# Mutating an antibody Fv against a Bacillaceae transposase

The target was a transposase from Bacillaceae, possibly a single domain of it. Its site was a largely helical surface, with basic and nonpolar side chains lying side by side.

Target sequence: MTPFGAKTQTAKLAAKQMLKNIQRIGRVAWDRTVRQYVDKLPISKSAKSTLKKYIAYQSLTEVLNVVIDFSGTITNALSKQFQKMGCPAWLADMAARALVTLLL

Starting Fv: VH: EVQLLESGPELVRLGASVKVSCKASGYTFTNSFMYWVKQSHGKSLEWIGYIDPEYGRTSYNQKFKGKATLTVDKSSSTAFMHLNSLTSEDSAVYYCAREPTYDYDDYGDEYWGQGTSVTVSS VL: DIVMTQAAPSVPVTPGESVSISCRSSKSLPPIGGKSLLYWFLQRPGQSPQLLIYRASNRASGVPDRFSGSGSGTAFTLRISKVEAEDVGVYYCMQLRYLPDTFGGGTKLDVK

Predicted structure:
Amino acid sequence: MTPFGAKTQTAKLAAKQMLKNIQRIGRVAWDRTVRQYVDKLPISKSAKSTLKKYIAYQSLTEVLNVVIDFSGTITNALSKQFQKMGCPAWLADMAARALVTLLL
Amino acid sequence: EVQLLESGPELVRLGASVKVSCKASGYTFTNSFMYWVKQSHGKSLEWIGYIDPEYGRTSYNQKFKGKATLTVDKSSSTAFMHLNSLTSEDSAVYYCAREPTYDYDDYGDEYWGQGTSVTVSS
Amino acid sequence: DIVMTQAAPSVPVTPGESVSISCRSSKSLPPIGGKSLLYWFLQRPGQSPQLLIYRASNRASGVPDRFSGSGSGTAFTLRISKVEAEDVGVYYCMQLRYLPDTFGGGTKLDVK
Repeated sequence: MTPFGAKTQTAKLAAKQMLKNIQRIGRVAWDRTVRQYVDKLPISKSAKSTLKKYIAYQSLTEVLNVVIDFSGTITNALSKQFQKMGCPAWLADMAARALVTLLL
Repeated sequence: EVQLLESGPELVRLGASVKVSCKASGYTFTNSFMYWVKQSHGKSLEWIGYIDPEYGRTSYNQKFKGKATLTVDKSSSTAFMHLNSLTSEDSAVYYCAREPTYDYDDYGDEYWGQGTSVTVSS
Repeated sequence: DIVMTQAAPSVPVTPGESVSISCRSSKSLPPIGGKSLLYWFLQRPGQSPQLLIYRASNRASGVPDRFSGSGSGTAFTLRISKVEAEDVGVYYCMQLRYLPDTFGGGTKLDVK
């Protein structure tokens, strides 16, 4: 058994937990949580808008159902998937870290 | 209006298998996770696992891994639980349950099946 | 696995009295989006469980306002004011914060 922080959990285990957590709190509560968290970040207004879009309930649900099959850590899997969707790498990393913080 | 209708009581032999069905109606079947619960006579409830009907993905309580298999048939809006290698400890009432949806409405409507009694005999 | 403990297996009450039912978790259940993923169910004799309280403090549809839930972290309480005869049954807490989901052992409300 190796002690891992939430950032180093496998994509499969973490994605299952994240999916259950967002389903259990629902779209309205999750999207509000995203707005509150992202609005406090020291990034541009346009970057905030983009980040909210990528991690909002519907987008995140689709992303998690893809990354659940990735090898590697949840953080790397999320970042790679957001980048494949057109998210710049620095923002994709920020999105992945936000999701680990908020859902794990 | 939401209804989960489980299959009828089962009397089965030691070592056999059983498949319990849970027919959903009154909502969009793929929008909610379905979970299964065991209740042995006079005992508490035990969570078996869930299935995401949209993707067929499951997660099991480790106690039931290898014992229970959860599947769905989207075309009939039906969830299934297969129990293998039955022993007397598997005799129980088994429930299917749908997690409530919380999108715009705080109605946490209950969505439990009526329960399926499984009795394992020698 | 998170163990949910309901210390009282049975609580006798007289109609019209108020009662509190306790539930403690072996690990803190931190909220997500301000919501504690802790539910309360009632199972009346011969029936399926029914949801009473979701997210620690929200009443499910059709549940009278004499039922209320509170708590956070590791300690949660279901309060029933002015108990009625039909409140008889077994009350279960359930945590949904961490997989696998787990139930408490139940508290039977014995209405005299």

Residues were numbered sequentially along each chain, not by an antibody scheme. All structures were predicted, and every binding outcome was computed from them rather than measured.

In the starting model, both antibody chains converged on target Lys20 and Arg24. CDR-L1 lay over target Asn21 and Ile25, while CDR-H2 reached target Asn65, Ile68 and Asp69. This design was the first running best.

## 1. Light-chain p.Arg55Phe/p.Asp101Gly

With p.Arg55Phe/p.Asp101Gly, predicted engagement with the target was severely impaired. Light-chain Arg55 (CDR-L2) had hydrogen-bonded to the backbone of target Arg24 and Ile25, and light-chain Asp101 (CDR-L3) had formed a salt bridge with Arg24. The variant could not be placed reliably. Neither phenylalanine nor glycine can supply those side-chain bonds, so either mutation may have been responsible.

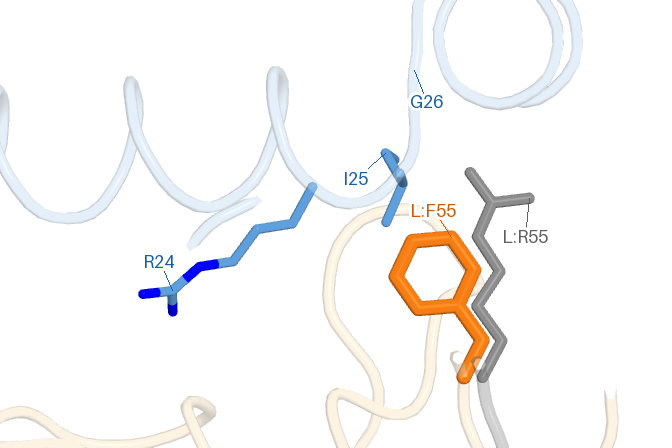
Light-chain p.Arg55Phe, laid onto the earlier pose near target Arg24, Ile25 and Gly26, with the old side chain gray, the new one orange and target residues blue. The close-ups each come from a single predicted structure, whose polar contacts are dashed; some don't hold up in repeat predictions, and the text doesn't count them.

## 2. Heavy-chain p.Glu99Ser/p.Asp103Leu

Predicted binding strength for the p.Glu99Ser/p.Asp103Leu variant was lower than for the running best. In CDR-H3, Glu99 had formed salt bridges with target Lys20 and Arg24, while Asp103 only grazed target Arg27 and Val28. No dependable pose emerged. Removing acids from a loop facing basic residues was a plausible cause, particularly at the more engaged Glu99.

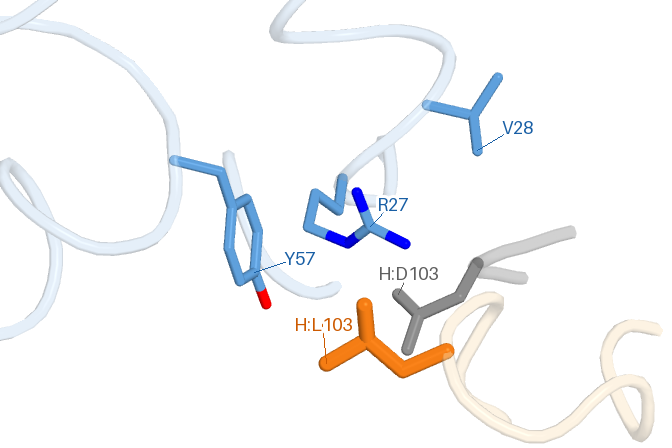
Heavy-chain p.Asp103Leu with target Arg27, Val28 and Tyr57.

## 3. Heavy-chain p.Thr58Asp and light-chain p.Leu96Val

Incorporating p.Thr58Asp/p.Leu96Val was predicted to boost affinity. Heavy-chain Asp58 (CDR-H2) kept threonine's backbone hydrogen bond to target Lys16, and its charge may have suited that lysine. Light-chain Val96 (CDR-L3) still rested against target Arg24 but lost leucine's backbone hydrogen bond to it.

Elsewhere, heavy-chain Asp103 gained a hydrogen bond to the backbone of target Val28, heavy-chain Tyr104 left Val28, and light-chain Ile32 reached target Leu103. Neither mutation could be credited alone, and both were carried forward in the new running best.

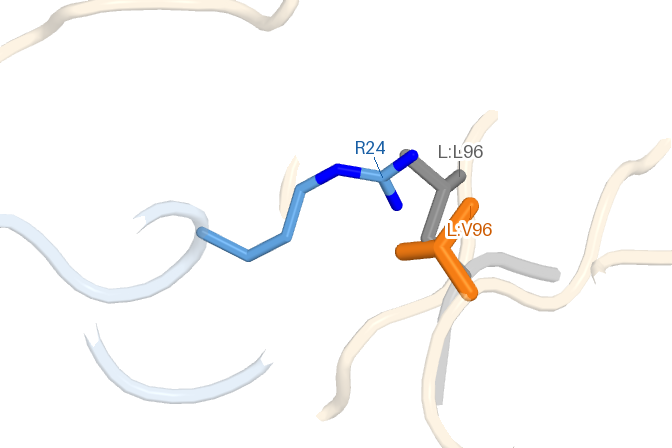
Light-chain p.Leu96Val with target Arg24.

## 4. Heavy-chain p.Ser59Lys

When p.Ser59Lys was introduced, the computed verdict for binding was major impairment. This CDR-H2 serine had sat against target Lys16, and the variant had no trustworthy pose. A long, positive side chain probably crowded and repelled the target's lysine.

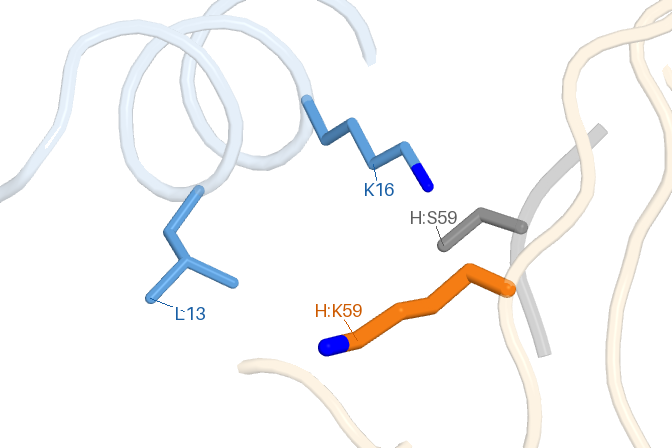
Heavy-chain p.Ser59Lys with target Leu13 and Lys16.

## 5. Light-chain p.Arg55Asp/p.Arg97Asn

Once the binder took on p.Arg55Asp/p.Arg97Asn, its predicted engagement fell sharply. Light-chain Arg55 had lain against target Ile25 and hydrogen-bonded to its backbone, while Arg97 (CDR-L3) had bonded through its own backbone to target Gln17. The complex could not be modelled with confidence. Like phenylalanine, aspartate cannot donate arginine's hydrogen bond, a possible common cause, although neither replacement was tested alone.

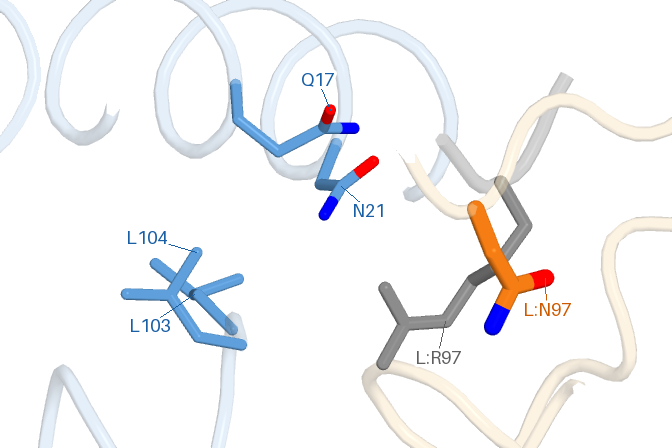
Light-chain p.Arg97Asn with target Gln17, Asn21, Leu103 and Leu104.

## 6. Heavy-chain p.Phe33Leu/p.Tyr104Asp

The p.Phe33Leu/p.Tyr104Asp variant was expected to bind more weakly than the running best. Phe33 (CDR-H1) had covered target Leu19, Lys20 and Gln23, whereas the smaller leucine reached only Gln23. In CDR-H3, Asp104 met target Val28 and formed a salt bridge with target Arg32, where tyrosine had made no lasting contact. However, heavy-chain Asp103 lost its hydrogen bonds to the backbone of target Arg27 and Val28. The new ion pair apparently did not offset these losses.

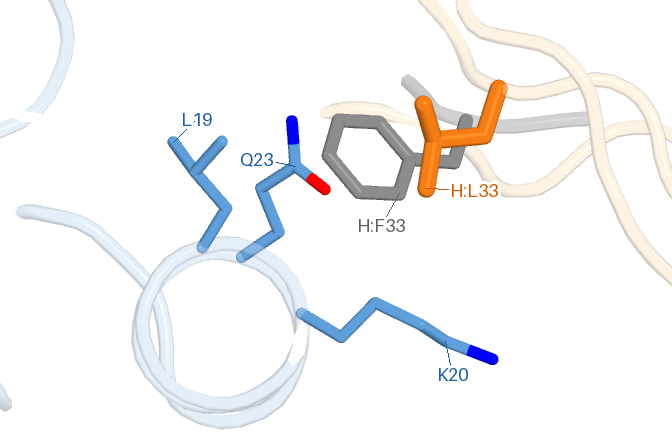
Heavy-chain p.Phe33Leu with target Leu19, Lys20 and Gln23.

## 7. Light-chain p.Leu37Ile

Incorporating p.Leu37Ile greatly reduced predicted affinity. Leu37 (CDR-L1) had pressed against target Arg24, which isoleucine hardly reached, and light-chain Ile32 lost contact with target Leu103. Since the two residues are isomers, shape was the likely issue: branching next to the backbone may have shifted the loop.

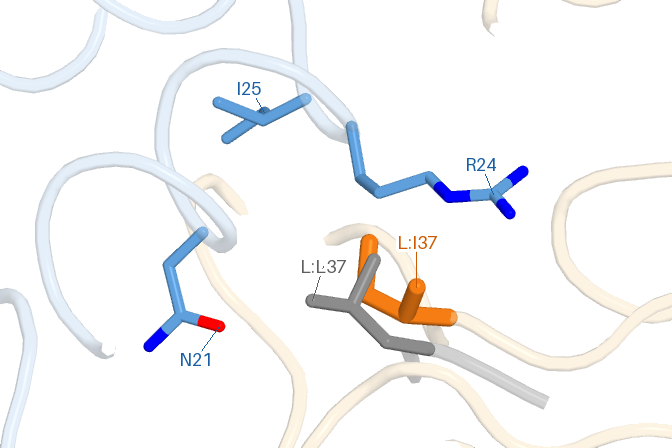
Light-chain p.Leu37Ile with target Asn21, Arg24 and Ile25.

## 8. Light-chain p.Val96Asp

With p.Val96Asp introduced, the predicted verdict was severe impairment. Valine had nestled against target Arg24, and the aspartate variant yielded no reliable pose. Although an acid might seem a natural partner for arginine, leucine and valine had both fitted here, suggesting a nonpolar niche where burying a charge was costly.

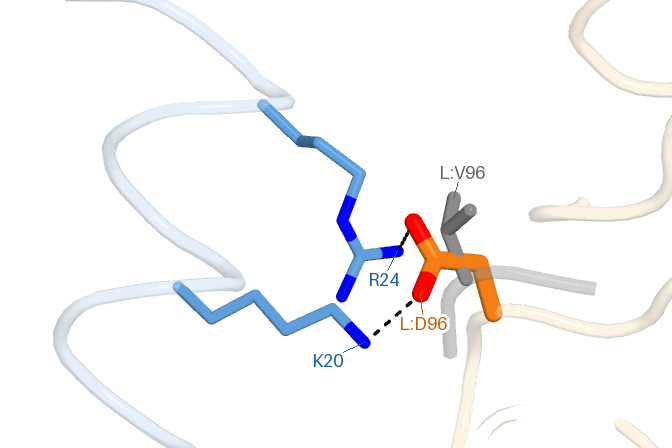
Light-chain p.Val96Asp with target Lys20 and Arg24.

## 9. Heavy-chain p.Asn31Arg/p.Tyr50Ile

With p.Asn31Arg/p.Tyr50Ile, the binder's modelled engagement was greatly impaired. Position 31 (CDR-H1) merely brushed target Gln23 before and after, and Ile50 (CDR-H2) still met target Lys20 as tyrosine had. Heavy-chain Asp105 gained contact with target Val28, but heavy-chain Ser59 left target Lys16 and heavy-chain Asp103 lost its bonds to the target backbone. Losing a broad ring, or adding positive charge near a basic surface, may have unsettled the fit.

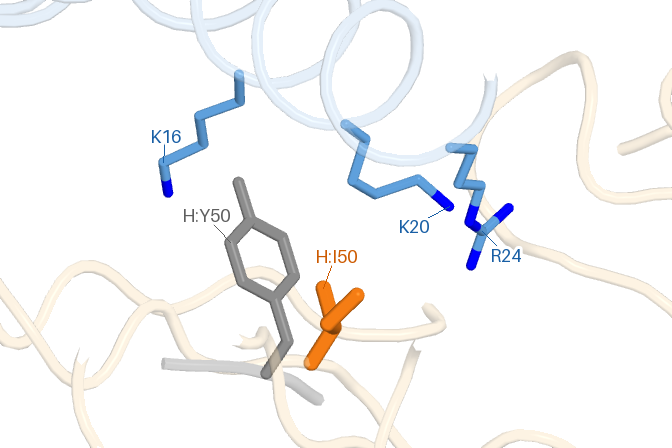
Heavy-chain p.Tyr50Ile with target Lys16, Lys20 and Arg24.

## 10. Light-chain p.Lys35Ile

Predicted binding strength for the p.Lys35Ile variant was higher than for the running best. Lys35 (CDR-L1) had held its positive charge close to target Arg32, whereas isoleucine settled against target Ile25. Trading repulsion for hydrophobic contact probably explained the gain, even though heavy-chain Asp103 lost its bond to the backbone of target Val28. The mutation was kept in the new running best.

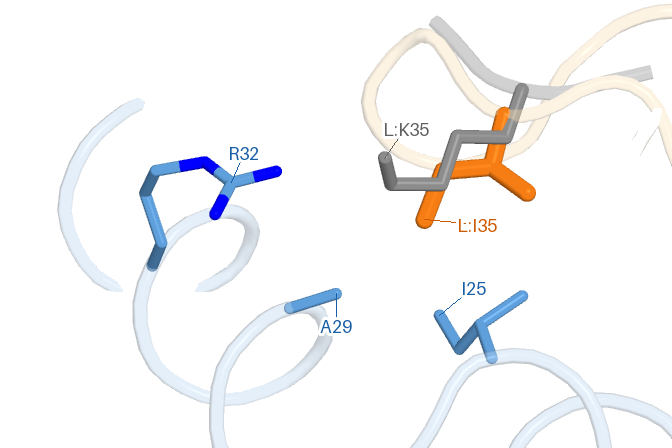
Light-chain p.Lys35Ile with target Ile25, Ala29 and Arg32.

## 11. Heavy-chain p.Asp103Gln and light-chain p.Leu37Glu

Incorporating p.Asp103Gln/p.Leu37Glu left predicted affinity about the same. Heavy-chain Gln103 lay against target Arg27 and Tyr57, replacing aspartate's hydrogen bond to the Arg27 backbone. Light-chain Glu37 only skimmed target Arg24 and Ile25, which leucine had contacted firmly, and light-chain Asp101 lost its salt bridge to Arg24.

On the heavy chain, Arg57 gained a hydrogen bond to target Asn65, while Glu99 and Pro100 gained contact with target Lys20 and Arg24, respectively. Gains and losses may have cancelled. Glutamate, like leucine, is unbranched next to the backbone, perhaps explaining why it was tolerated where isoleucine was not. Neither mutation was kept.

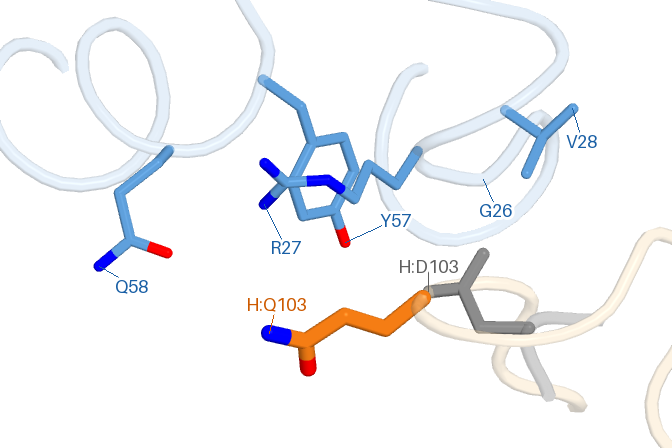
Heavy-chain p.Asp103Gln with target Gly26, Arg27, Val28, Tyr57 and Gln58.

## 12. Heavy-chain p.Asp58Ser and light-chain p.Gly33Asn

When p.Asp58Ser/p.Gly33Asn was introduced, the modelled verdict for binding was impairment. Heavy-chain Ser58 retained the backbone hydrogen bond to target Lys16 but lacked aspartate's charge. Light-chain Asn33 (CDR-L1) hydrogen-bonded to target Thr33 and Gln36, where glycine had scarcely met Arg32 and Thr33. Meanwhile, light-chain Ile35 and Leu37 both came away from target Ile25, so the new polar bonds may have come at the cost of more useful hydrophobic contact.

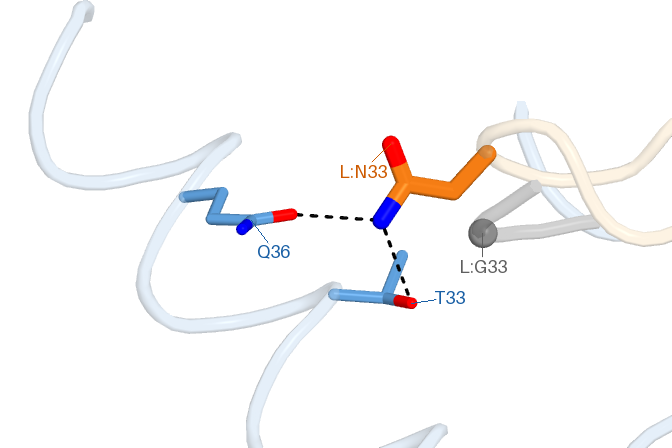
Light-chain p.Gly33Asn with target Thr33 and Gln36.

## 13. Light-chain p.Ile32Asp/p.Gly33Asp

When the binder took on p.Ile32Asp/p.Gly33Asp, its expected engagement was drastically impaired. Light-chain Ile32 had fitted against target Asn21, Ile25 and Leu103, with Gly33 at the edge of the interface. No credible pose was found. Adjacent carboxylates probably suited this mostly nonpolar patch poorly, and losing glycine may also have constrained the loop.

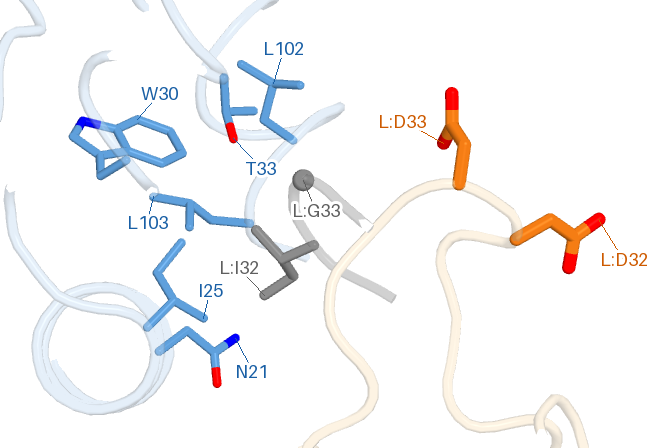
Light-chain p.Ile32Asp/p.Gly33Asp, laid onto the earlier pose near target Asn21, Ile25, Trp30, Thr33, Leu102 and Leu103.

## 14. Heavy-chain p.Thr101Ile/p.Asp106Glu

The p.Thr101Ile/p.Asp106Glu variant was predicted to bind more strongly than the running best. Thr101 had only grazed target Gln23, Asp106 had made no persistent contact, and neither new CDR-H3 residue steadily touched the target. Their own contacts therefore did not explain the gain. Heavy-chain Asp103 did acquire a salt bridge with target Arg27, suggesting an indirect effect on loop shape. Both mutations entered the running best.

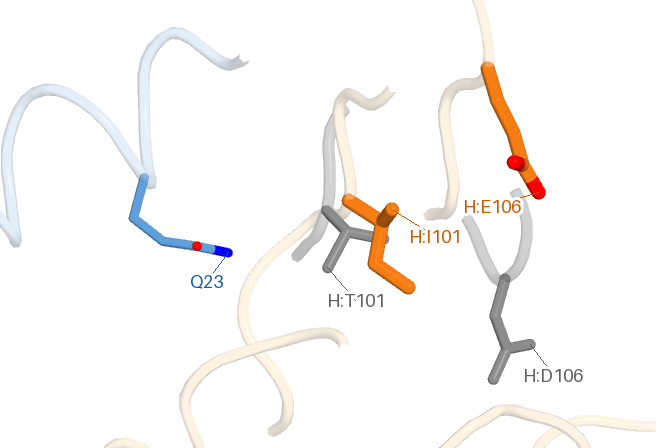
Heavy-chain p.Thr101Ile/p.Asp106Glu with target Gln23.

## 15. Heavy-chain p.Tyr104Arg and light-chain p.Leu99Glu

Incorporating p.Tyr104Arg/p.Leu99Glu cut predicted affinity steeply. Heavy-chain Tyr104 had come to lie against target Arg27, while arginine only brushed target Tyr57. Light-chain Leu99 (CDR-L3) had spanned target Lys16, Gln17 and Lys20, with a backbone hydrogen bond to Gln17, but glutamate kept only the Lys20 contact. Heavy-chain Ser59 also left Lys16, and the salt bridge from heavy-chain Asp103 to Arg27 disappeared. Uncharged side chains seemed better suited to lying along these long target residues.

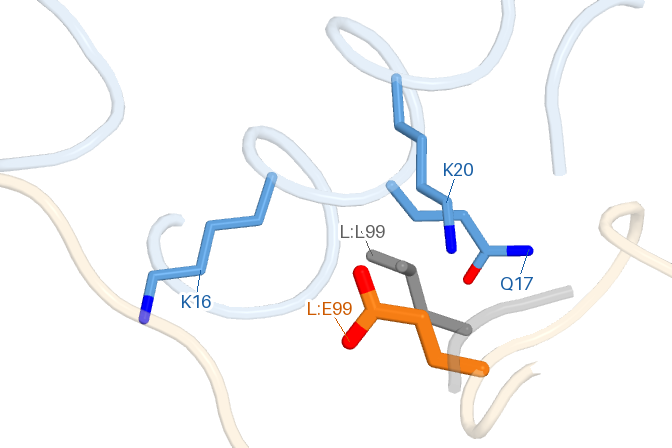
Light-chain p.Leu99Glu with target Lys16, Gln17 and Lys20.

## 16. Light-chain p.Ile32Leu/p.Tyr39Asn

With p.Ile32Leu/p.Tyr39Asn introduced, the computed verdict was a large impairment. Light-chain Leu32 kept isoleucine's contacts with target Asn21 and Leu103 but missed Ile25. Tyr39 (CDR-L1) had flanked target Arg24, and the shorter asparagine made no lasting contact. Either loss could have mattered, since both loosened the hold on the centre of the site.

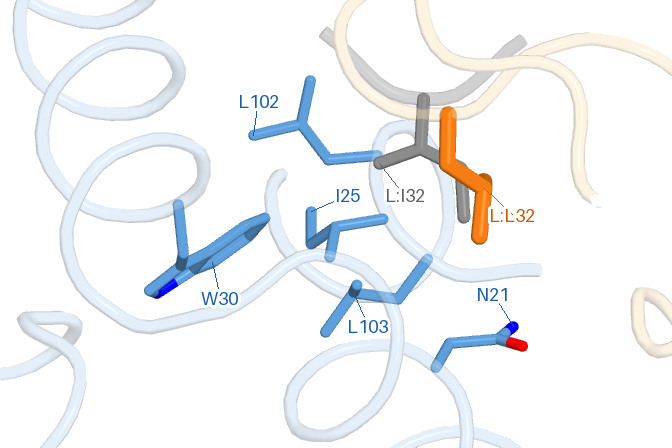
Light-chain p.Ile32Leu with target Asn21, Ile25, Trp30, Leu102 and Leu103.

## 17. Light-chain p.Tyr39Arg

With p.Tyr39Arg, the binder's predicted engagement was impaired. The ring against target Arg24 gave way to a nearby like charge, and a new backbone hydrogen bond from light-chain Val96 to Arg24 did not compensate. Together with the asparagine variant, this suggested that an aromatic ring suited the position.

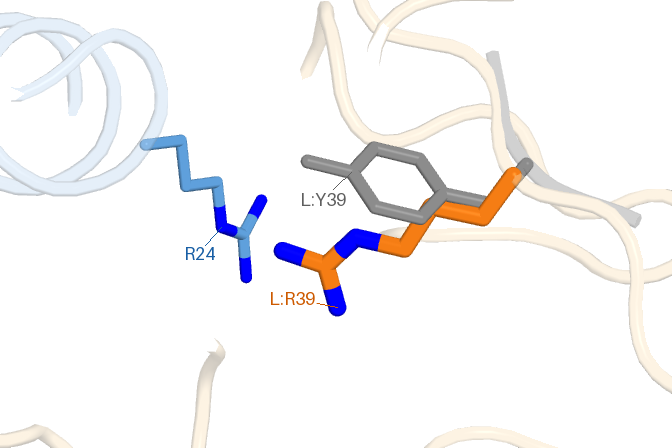
Light-chain p.Tyr39Arg with target Arg24.

## The best design and what the target favored

The best design was variant 14, carrying heavy-chain p.Thr58Asp/p.Thr101Ile/p.Asp106Glu and light-chain p.Lys35Ile/p.Leu96Val. Its interface was modelled confidently, and its predicted binding was far better than that of the starting Fv.

Final Fv: VH: EVQLLESGPELVRLGASVKVSCKASGYTFTNSFMYWVKQSHGKSLEWIGYIDPEYGRDSYNQKFKGKATLTVDKSSSTAFMHLNSLTSEDSAVYYCAREPIYDYDEYGDEYWGQGTSVTVSS VL: DIVMTQAAPSVPVTPGESVSISCRSSKSLPPIGGISLLYWFLQRPGQSPQLLIYRASNRASGVPDRFSGSGSGTAFTLRISKVEAEDVGVYYCMQVRYLPDTFGGGTKLDVK

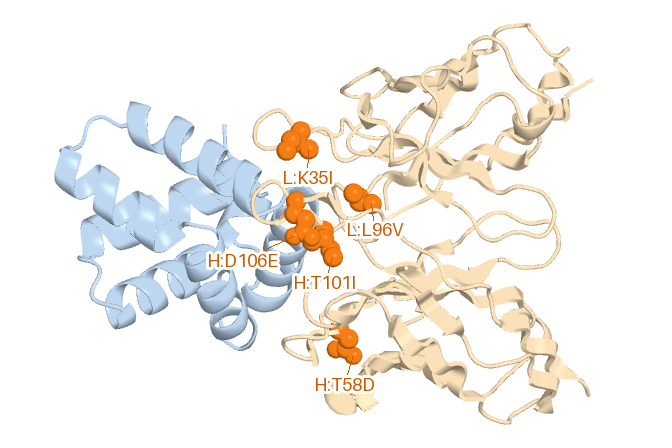
The whole final complex, with the target pale blue, the binder pale orange and side chains that differ from the start as orange spheres.

The predictions favored surrounding the target's basic residues with both acids and uncharged side chains. Heavy-chain Glu99 paired with target Lys20 and Arg24, heavy-chain Glu110 with Arg24, light-chain Asp101 with Lys20, and heavy-chain Asp103 with target Arg27. Aromatic rings lined the same residues: heavy-chain Phe33 and Tyr50 at Lys20, heavy-chain Tyr102 and light-chain Tyr39 at Arg24, and heavy-chain Tyr104 at Arg27. Light-chain Val96 and Leu99 added aliphatic contact.

Around target Ile25, the models favored hydrophobic light-chain Ile32 and Ile35, with Leu37 alongside and Arg55 bonding to the target backbone. In CDR-H2, they favored a small residue at position 59, while Arg57, never varied, paired with target Asp69.

The predictions argued against positive charge beside target Lys16, Arg24 or Arg32, an acid at light-chain position 96, and isoleucine at light-chain position 37. With less certainty, because the mutations came in pairs, they also disfavored acids at light-chain positions 32 and 99, loss of light-chain Arg55 or heavy-chain Glu99, and smaller side chains in place of the rings at target Lys20.